The target was an FeS cluster biogenesis domain-containing protein from unclassified Rickettsiales.

Target sequence, possibly a single domain: MTAIVQLTETAKEHMATMLKEHDKPAIRLGLKGGGCAGFKYEWSLEDEIRSDDEQIKVDGGLFVVDPASVMYLLGTTIDYKKEVFGSYFDIKSPNATSSCGCGESVGF

Starting nanobody, numbered sequentially along the chain: QVQLVESGGGSVQAGGSLRLSCAASGQISNIVAIGWFRQAPGKEREGVAALNKESGRTYYADSVKGRFTVSLDNAKNTVYLQMNSLKPEDTALYYCAALIVIEYSGYTNTMEWYWGQGTQVTVSA

Modelled complex:
Amino acid sequence: MTAIVQLTETAKEHMATMLKEHDKPAIRLGLKGGGCAGFKYEWSLEDEIRSDDEQIKVDGGLFVVDPASVMYLLGTTIDYKKEVFGSYFDIKSPNATSSCGCGESVGF
Amino acid sequence: QVQLVESGGGSVQAGGSLRLSCAASGQISNIVAIGWFRQAPGKEREGVAALNKESGRTYYADSVKGRFTVSLDNAKNTVYLQMNSLKPEDTALYYCAALIVIEYSGYTNTMEWYWGQGTQVTVSA
Repeated sequence: MTAIVQLTETAKEHMATMLKEHDKPAIRLGLKGGGCAGFKYEWSLEDEIRSDDEQIKVDGGLFVVDPASVMYLLGTTIDYKKEVFGSYFDIKSPNATSSCGCGESVGF
Repeated sequence: QVQLVESGGGSVQAGGSLRLSCAASGQISNIVAIGWFRQAPGKEREGVAALNKESGRTYYADSVKGRFTVSLDNAKNTVYLQMNSLKPEDTALYYCAALIVIEYSGYTNTMEWYWGQGTQVTVSA
């Protein structure tokens, strides 16, 4: 089965850690308008899961994306990187046409 | 290679309906999702509706939910966007886009978007 939003094993492992540490059932990725490139990735830990969310199982809960944000995340691969300068989720989207120099916003 | 040809755009008065078509040809077996995006003058391109080809699951922008319906005709390899209760705010150039797997892997696949040239929709008050 071909996943339309792909999580690496390291991303799944870190999401599981966050859910356990914060005692939450779900972690959400969404896009909001704003930022220098037009859209901004937003991460949150959620108490509620909607039936229309795109849901991917991880240990201890779910990774979720609202339906409107899914359209912008189709074909993405989400990794978790540990670098000398910090650790972060690395979102590689084939649909993005631009990004802000800070890496916090994306255009389509 | 996949080719996408949009049709069905035009002018309509507010409250009217239009049906856009996106005919896909070429290596269509590698398509995993097809969607509709739109861009109005001076605005960012935004997602409108999309369909997961394997699961049949559909996704909609909040601004069109309940008014627009995306569907697939497998026999014709054609994706439709039925647009009802149109508003002037829906005026835009509408693009069909297909998400294609270009390299399969045991871990994560490599995917690319292929875009049509767009079809204009104009909704007058």

Every structure and binding outcome here was computed by a model, and none was measured.

Round 1 tested p.Val32Ala in CDR1, and predicted affinity stayed about level. Valine had rested against the target's Thr2, whereas alanine only grazed Thr2 and Ile4. New contacts elsewhere, including a salt bridge from binder Lys65 to target Asp52, may have offset the loss. The starting design remained the running best.

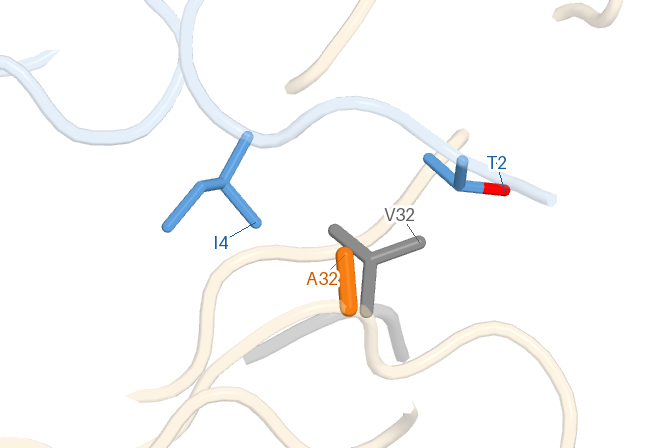
The p.Val32Ala change beside target Thr2 and Ile4, with the old side chain gray, the new one orange and target residues blue. The close-ups each come from a single predicted structure, whose polar contacts are dashed; a bond that most other predictions lack is treated as absent in the text.

In round 2, p.Arg57Asn in CDR2 made little difference to predicted binding and was set aside. Arginine had hydrogen-bonded to the backbone of target Asp52 and Asp53 and formed a salt bridge with target Glu54. The shorter, neutral asparagine hardly reached that glutamate, suggesting that this acidic patch contributed little.

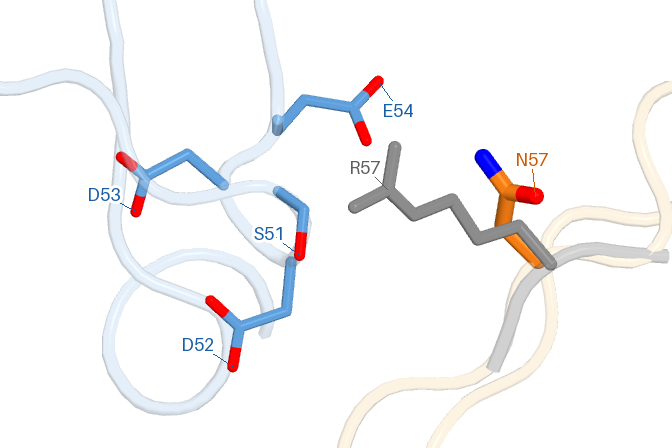
The p.Arg57Asn change near target Asp52, Asp53 and Glu54.

Round 3 introduced p.Thr108Leu in CDR3, and predicted affinity rose. Like threonine, leucine lay against target Gln6 and Thr77, but its larger nonpolar surface may have fitted them better. Binder Ala33, Ala50 and Tyr107 also gained packing on target Leu74, Met71 and Thr8, respectively, although binder Tyr59 left target Ile4. This became the running best.

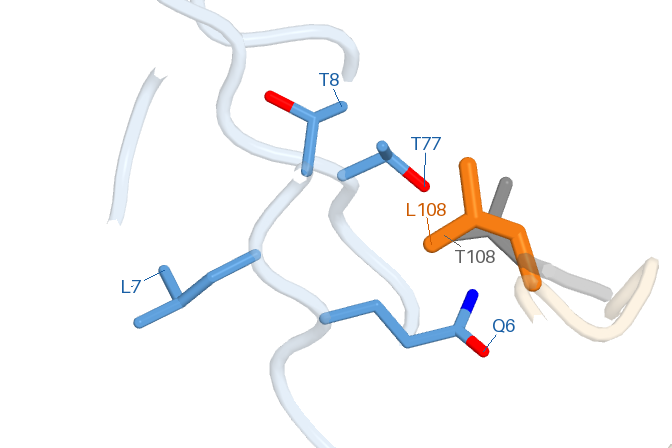
The p.Thr108Leu change with target Gln6, Thr8 and Thr77.

Round 4 combined p.Glu54Arg + p.Arg57Asn + p.Leu108Tyr + p.Met111Tyr, which the model found far less likely to bind. Binder Glu54 had hydrogen-bonded to target Thr2, which arginine scarcely touched, and Asn57 again gave up the acidic patch. Tyr108 shifted from target Thr77 toward Thr8 and bonded to the Glu9 backbone, while binder Tyr107 lost its hold on both. Tyr111 added a hydrogen bond to the target's Ala3 backbone. No single change could be blamed, and none was kept.

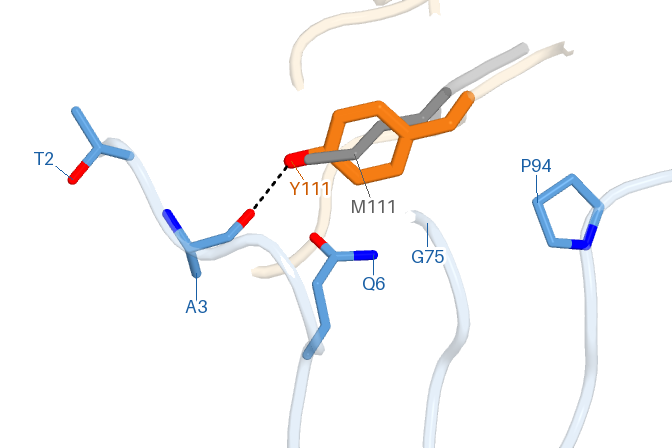
The p.Met111Tyr change with target Ala3, Gln6 and Gly75.

With p.Val32Phe + p.Ala33Gly + p.Ala50Pro + p.Leu108Ser in round 5, predicted affinity fell sharply. The original residues had touched target Thr2, Leu74, Met71 and the Gln6/Thr77 pair, respectively, but the model could not place the variant reliably. Glycine and serine removed nonpolar surface and proline may have strained the backbone, though their effects could not be separated. The set was discarded.

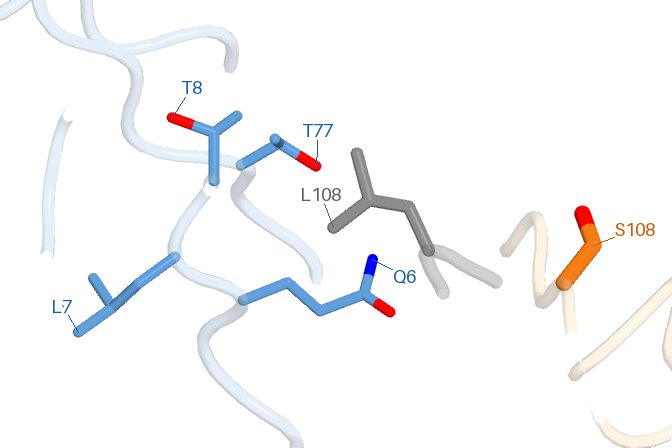
The p.Leu108Ser change near target Gln6 and Thr77, with the variant superimposed on the earlier design's pose.

Round 6 combined p.Val32Leu + p.Tyr59Trp + p.Met111Tyr + p.Trp113Phe, which the model found more likely to bind. Leu32 reached target Ile4 as well as Thr2. In CDR2, Trp59 gave up tyrosine's hydrogen bond to target Glu54 but extended its packing from Pro67 and Val70 to Ile4 and Leu74. In CDR3, Tyr111 kept target Gln6 and added Gly75 and the Ala3 backbone bond. Phe113 still covered target Leu74, Pro94 and Asn95, without tryptophan's backbone bond to Leu74. Broader nonpolar coverage plausibly helped, but the credit belonged to the whole set, which became the running best.

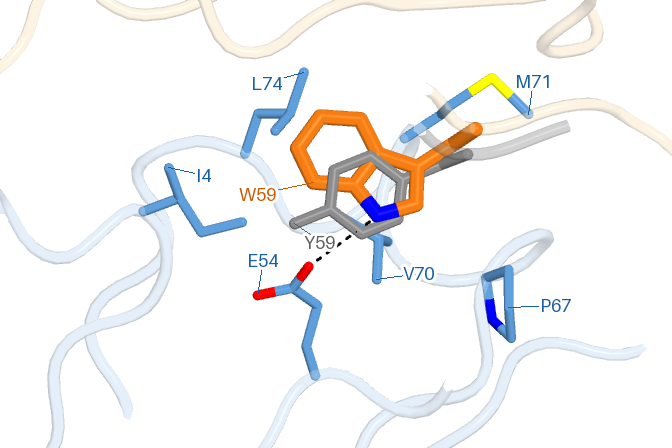
The p.Tyr59Trp change among target Ile4, Pro67, Val70 and Leu74.

In round 7, p.Ser55Phe in CDR2 lowered predicted affinity and was dropped. The ring packed against target Met1, which serine had only brushed, but neighboring binder Glu54 lost packing and a hydrogen bond with target Thr2. Contact with the probably mobile chain end seemed a poor trade.

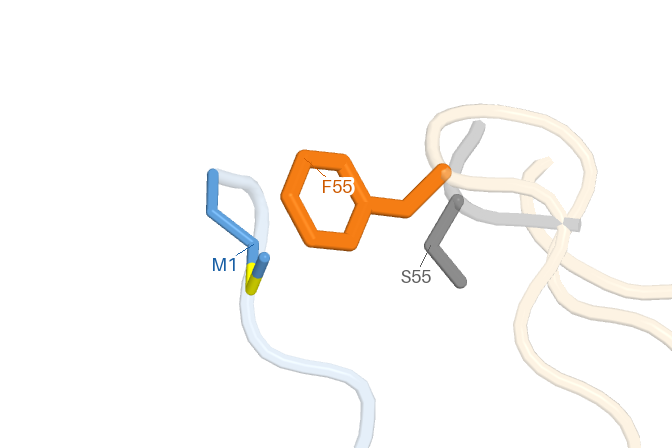
The p.Ser55Phe change beside target Met1.

Round 8 tried p.Ala50Gln in CDR2, and the design was much less likely to bind, by the model. Alanine had sat against target Met71, while the variant had no dependable placement. Burying a polar amide against this hydrophobic surface was probably costly. Alanine stayed.

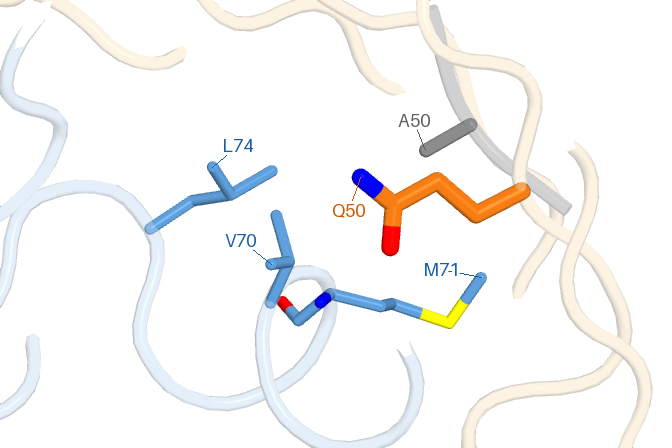
The p.Ala50Gln change near target Val70, Met71 and Leu74.

After p.Leu108Pro in round 9, predicted affinity fell. Proline still touched target Gln6 and Thr77, but binder Tyr107 lost its hydrogen bond to the target's Glu9 backbone. The rigid ring may have bent CDR3 unfavorably, and leucine was retained.

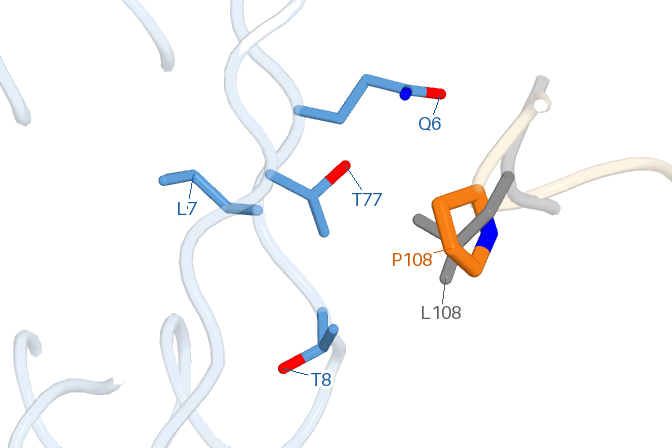
The p.Leu108Pro change with target Gln6 and Thr77.

Round 10 tested p.Ala50Phe, and predicted affinity rose. The ring spanned target Met71 and Leu74, where alanine had reached only Met71, and binder Phe37 and Trp59 gave up their respective contacts with those residues. Set beside the glutamine result, this suggested room for a large side chain, provided it was nonpolar. The variant became the running best.

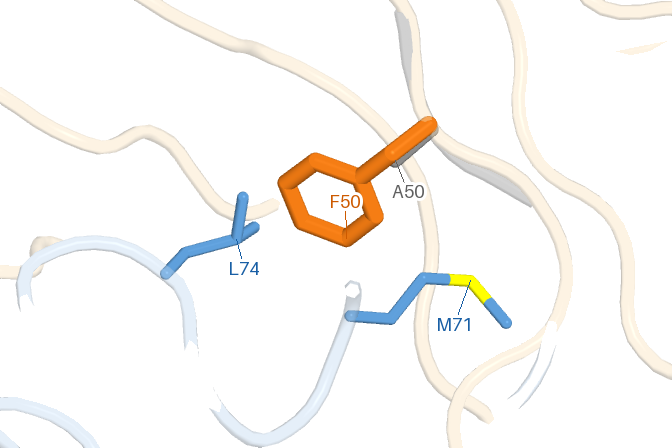
The p.Ala50Phe change with target Met71 and Leu74.

In round 11, p.Phe113Asn left the design less likely to bind, by the model. Asparagine kept target Pro94 and hydrogen-bonded to Asn95 but lost Leu74. The polar bond apparently did not replace the ring's hydrophobic packing, so phenylalanine stayed.

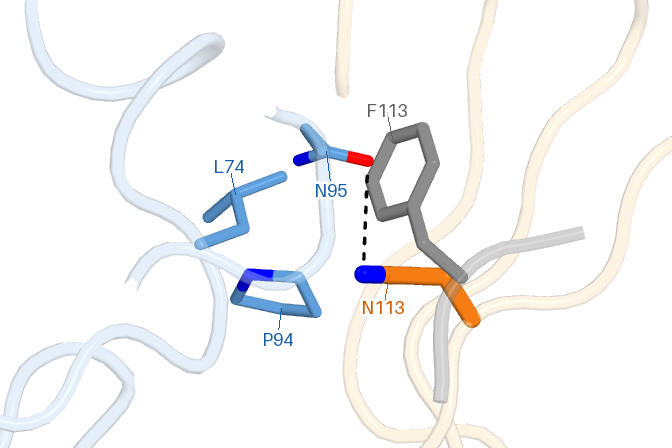
The p.Phe113Asn change with target Leu74, Pro94 and Asn95.

Round 12 made the CDR3 change p.Leu99Met, and predicted affinity dropped steeply. Both side chains lay against target Leu74 and Gly75, although binder Tyr104 and Tyr107 now lost packing on target Thr2 and Glu9. Branched leucine may have braced the loop better, but the contacts did not fully explain so large a fall. The change was rejected.

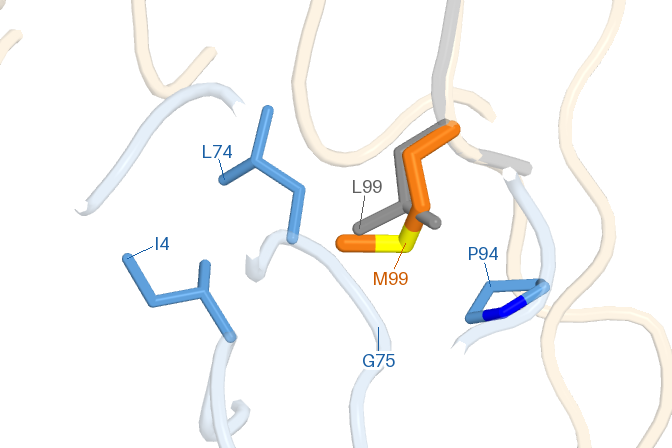
The p.Leu99Met change with target Leu74 and Gly75.

With p.Glu112Pro in round 13, the model judged binding far less likely. This CDR3 glutamate had only skimmed target Pro94, yet the variant could not be positioned with confidence. Proline may have distorted the backbone between binder Tyr111 and Phe113, and it was not kept.

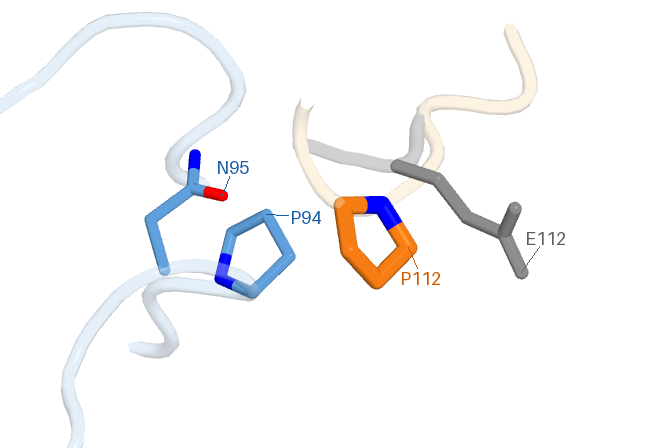
The p.Glu112Pro change near target Pro94 and Asn95.

Round 14 combined p.Phe50Leu + p.Tyr107Phe + p.Leu108Tyr + p.Tyr111Phe, and predicted affinity fell a long way. Leu50 preserved packing on target Met71 and Leu74. Phe107 lost tyrosine's hold on target Glu9, while Tyr108 bonded to that backbone and left Gln6 and Thr77 for Thr8. Phe111 kept target Gln6 and Gly75 and added Thr2, but lost the Ala3 bond. The missing hydroxyls or the shift at position 108 could have been responsible. The running best stood.

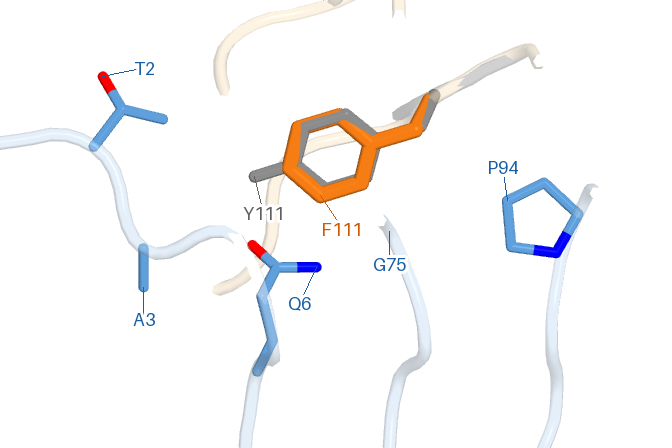
The p.Tyr111Phe change with target Thr2, Ala3, Gln6 and Gly75.

In round 15, p.Leu32Ser + p.Glu54Gln + p.Tyr104Leu + p.Tyr107Val made the design far less likely to bind, by the model. Binder Leu32, Glu54 and Tyr104 had all met target Thr2, and Tyr107 had held target Glu9. No reliable complex emerged, perhaps because so much of the grip on the target's N-terminal stretch was altered together. None of these changes was carried forward.

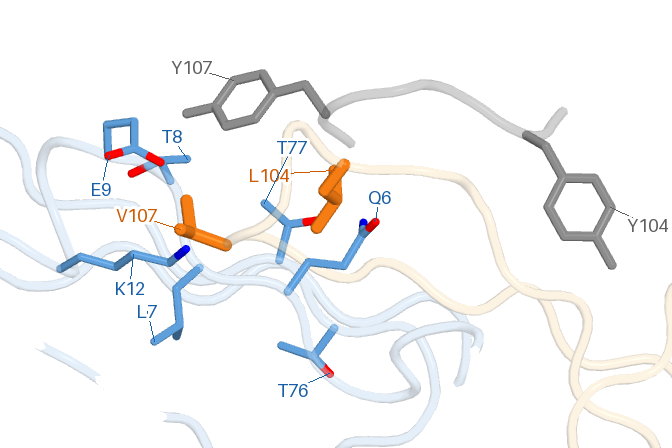
The p.Tyr107Val and p.Tyr104Leu changes with target Gln6, Thr8 and Glu9, the variant superimposed on the earlier design's pose.

Round 16 tried p.Phe50Met, and predicted affinity was essentially unchanged. Methionine covered target Met71 and Leu74 as phenylalanine had, and binder Phe37 and Trp59 gained contact with Met71. Nonpolar bulk therefore seemed to matter more than aromaticity. Phenylalanine remained in the running best.

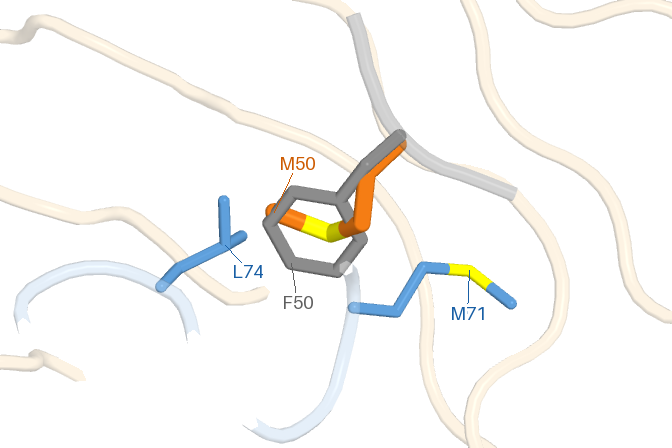
The p.Phe50Met change with target Met71 and Leu74.

Round 17 introduced p.Tyr111Lys, and predicted affinity plunged. Tyrosine had packed against target Gln6 and Gly75 and bonded to the Ala3 backbone, whereas the variant found no trustworthy pose. A charged group probably suited this uncharged site poorly, and tyrosine was retained.

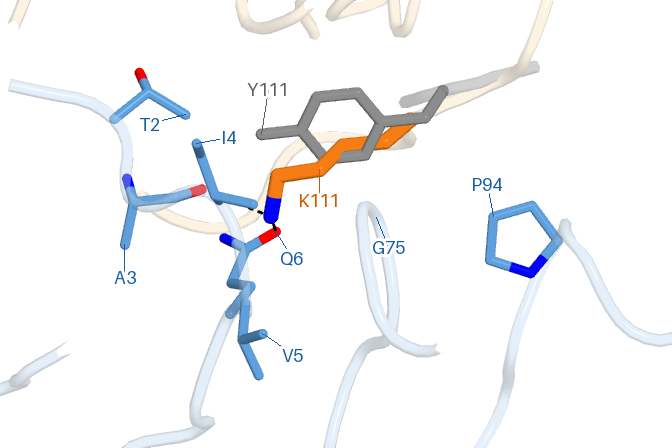
The p.Tyr111Lys change with target Ala3, Gln6 and Gly75.

The best design overall came from round 10 and carried p.Val32Leu + p.Ala50Phe + p.Tyr59Trp + p.Thr108Leu + p.Met111Tyr + p.Trp113Phe. By the model, it was far more likely to bind than the starting nanobody, and its interface was predicted with confidence.

Final sequence: QVQLVESGGGSVQAGGSLRLSCAASGQISNILAIGWFRQAPGKEREGVAFLNKESGRTWYADSVKGRFTVSLDNAKNTVYLQMNSLKPEDTALYYCAALIVIEYSGYLNTYEFYWGQGTQVTVSA

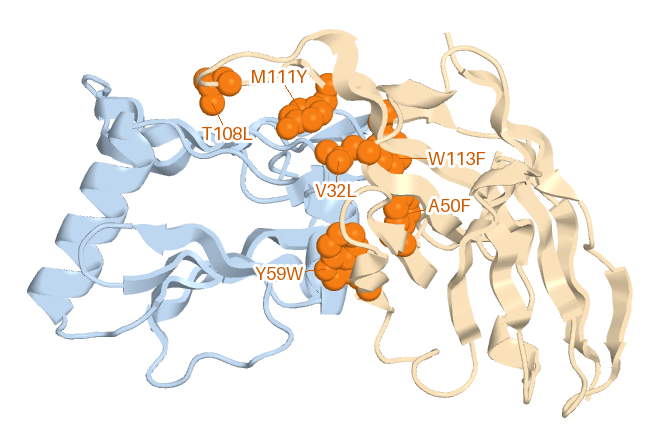
The final complex, with the target pale blue, the binder pale orange and side chains differing from the start shown as orange spheres.

The predictions favored nonpolar cover over the target's Met71, Leu74 and Gly75: phenylalanine or methionine at binder position 50, leucine at 99, and an aromatic ring at 113 that also reached target Pro94. Along the target's N-terminal stretch, they favored leucine at 108 against Gln6 and Thr77, with binder Glu54, Tyr107 and Tyr111 hydrogen-bonding to Thr2, Glu9 and Ala3. Binder Leu32 and Trp59 added packing on target Ile4, though they and Tyr111 entered only as part of a group. The salt bridge from binder Arg57 appeared dispensable in the starting design.

The predictions disfavored polar amides at binder positions 50 and 113, lysine at 111, proline at 108 or 112, phenylalanine at 55, and even the conservative methionine at 99. Overall, they favored adding hydrophobic bulk where the target offered room, while preserving the shape of CDR3 and the hydrogen bonds to the target's N-terminal backbone.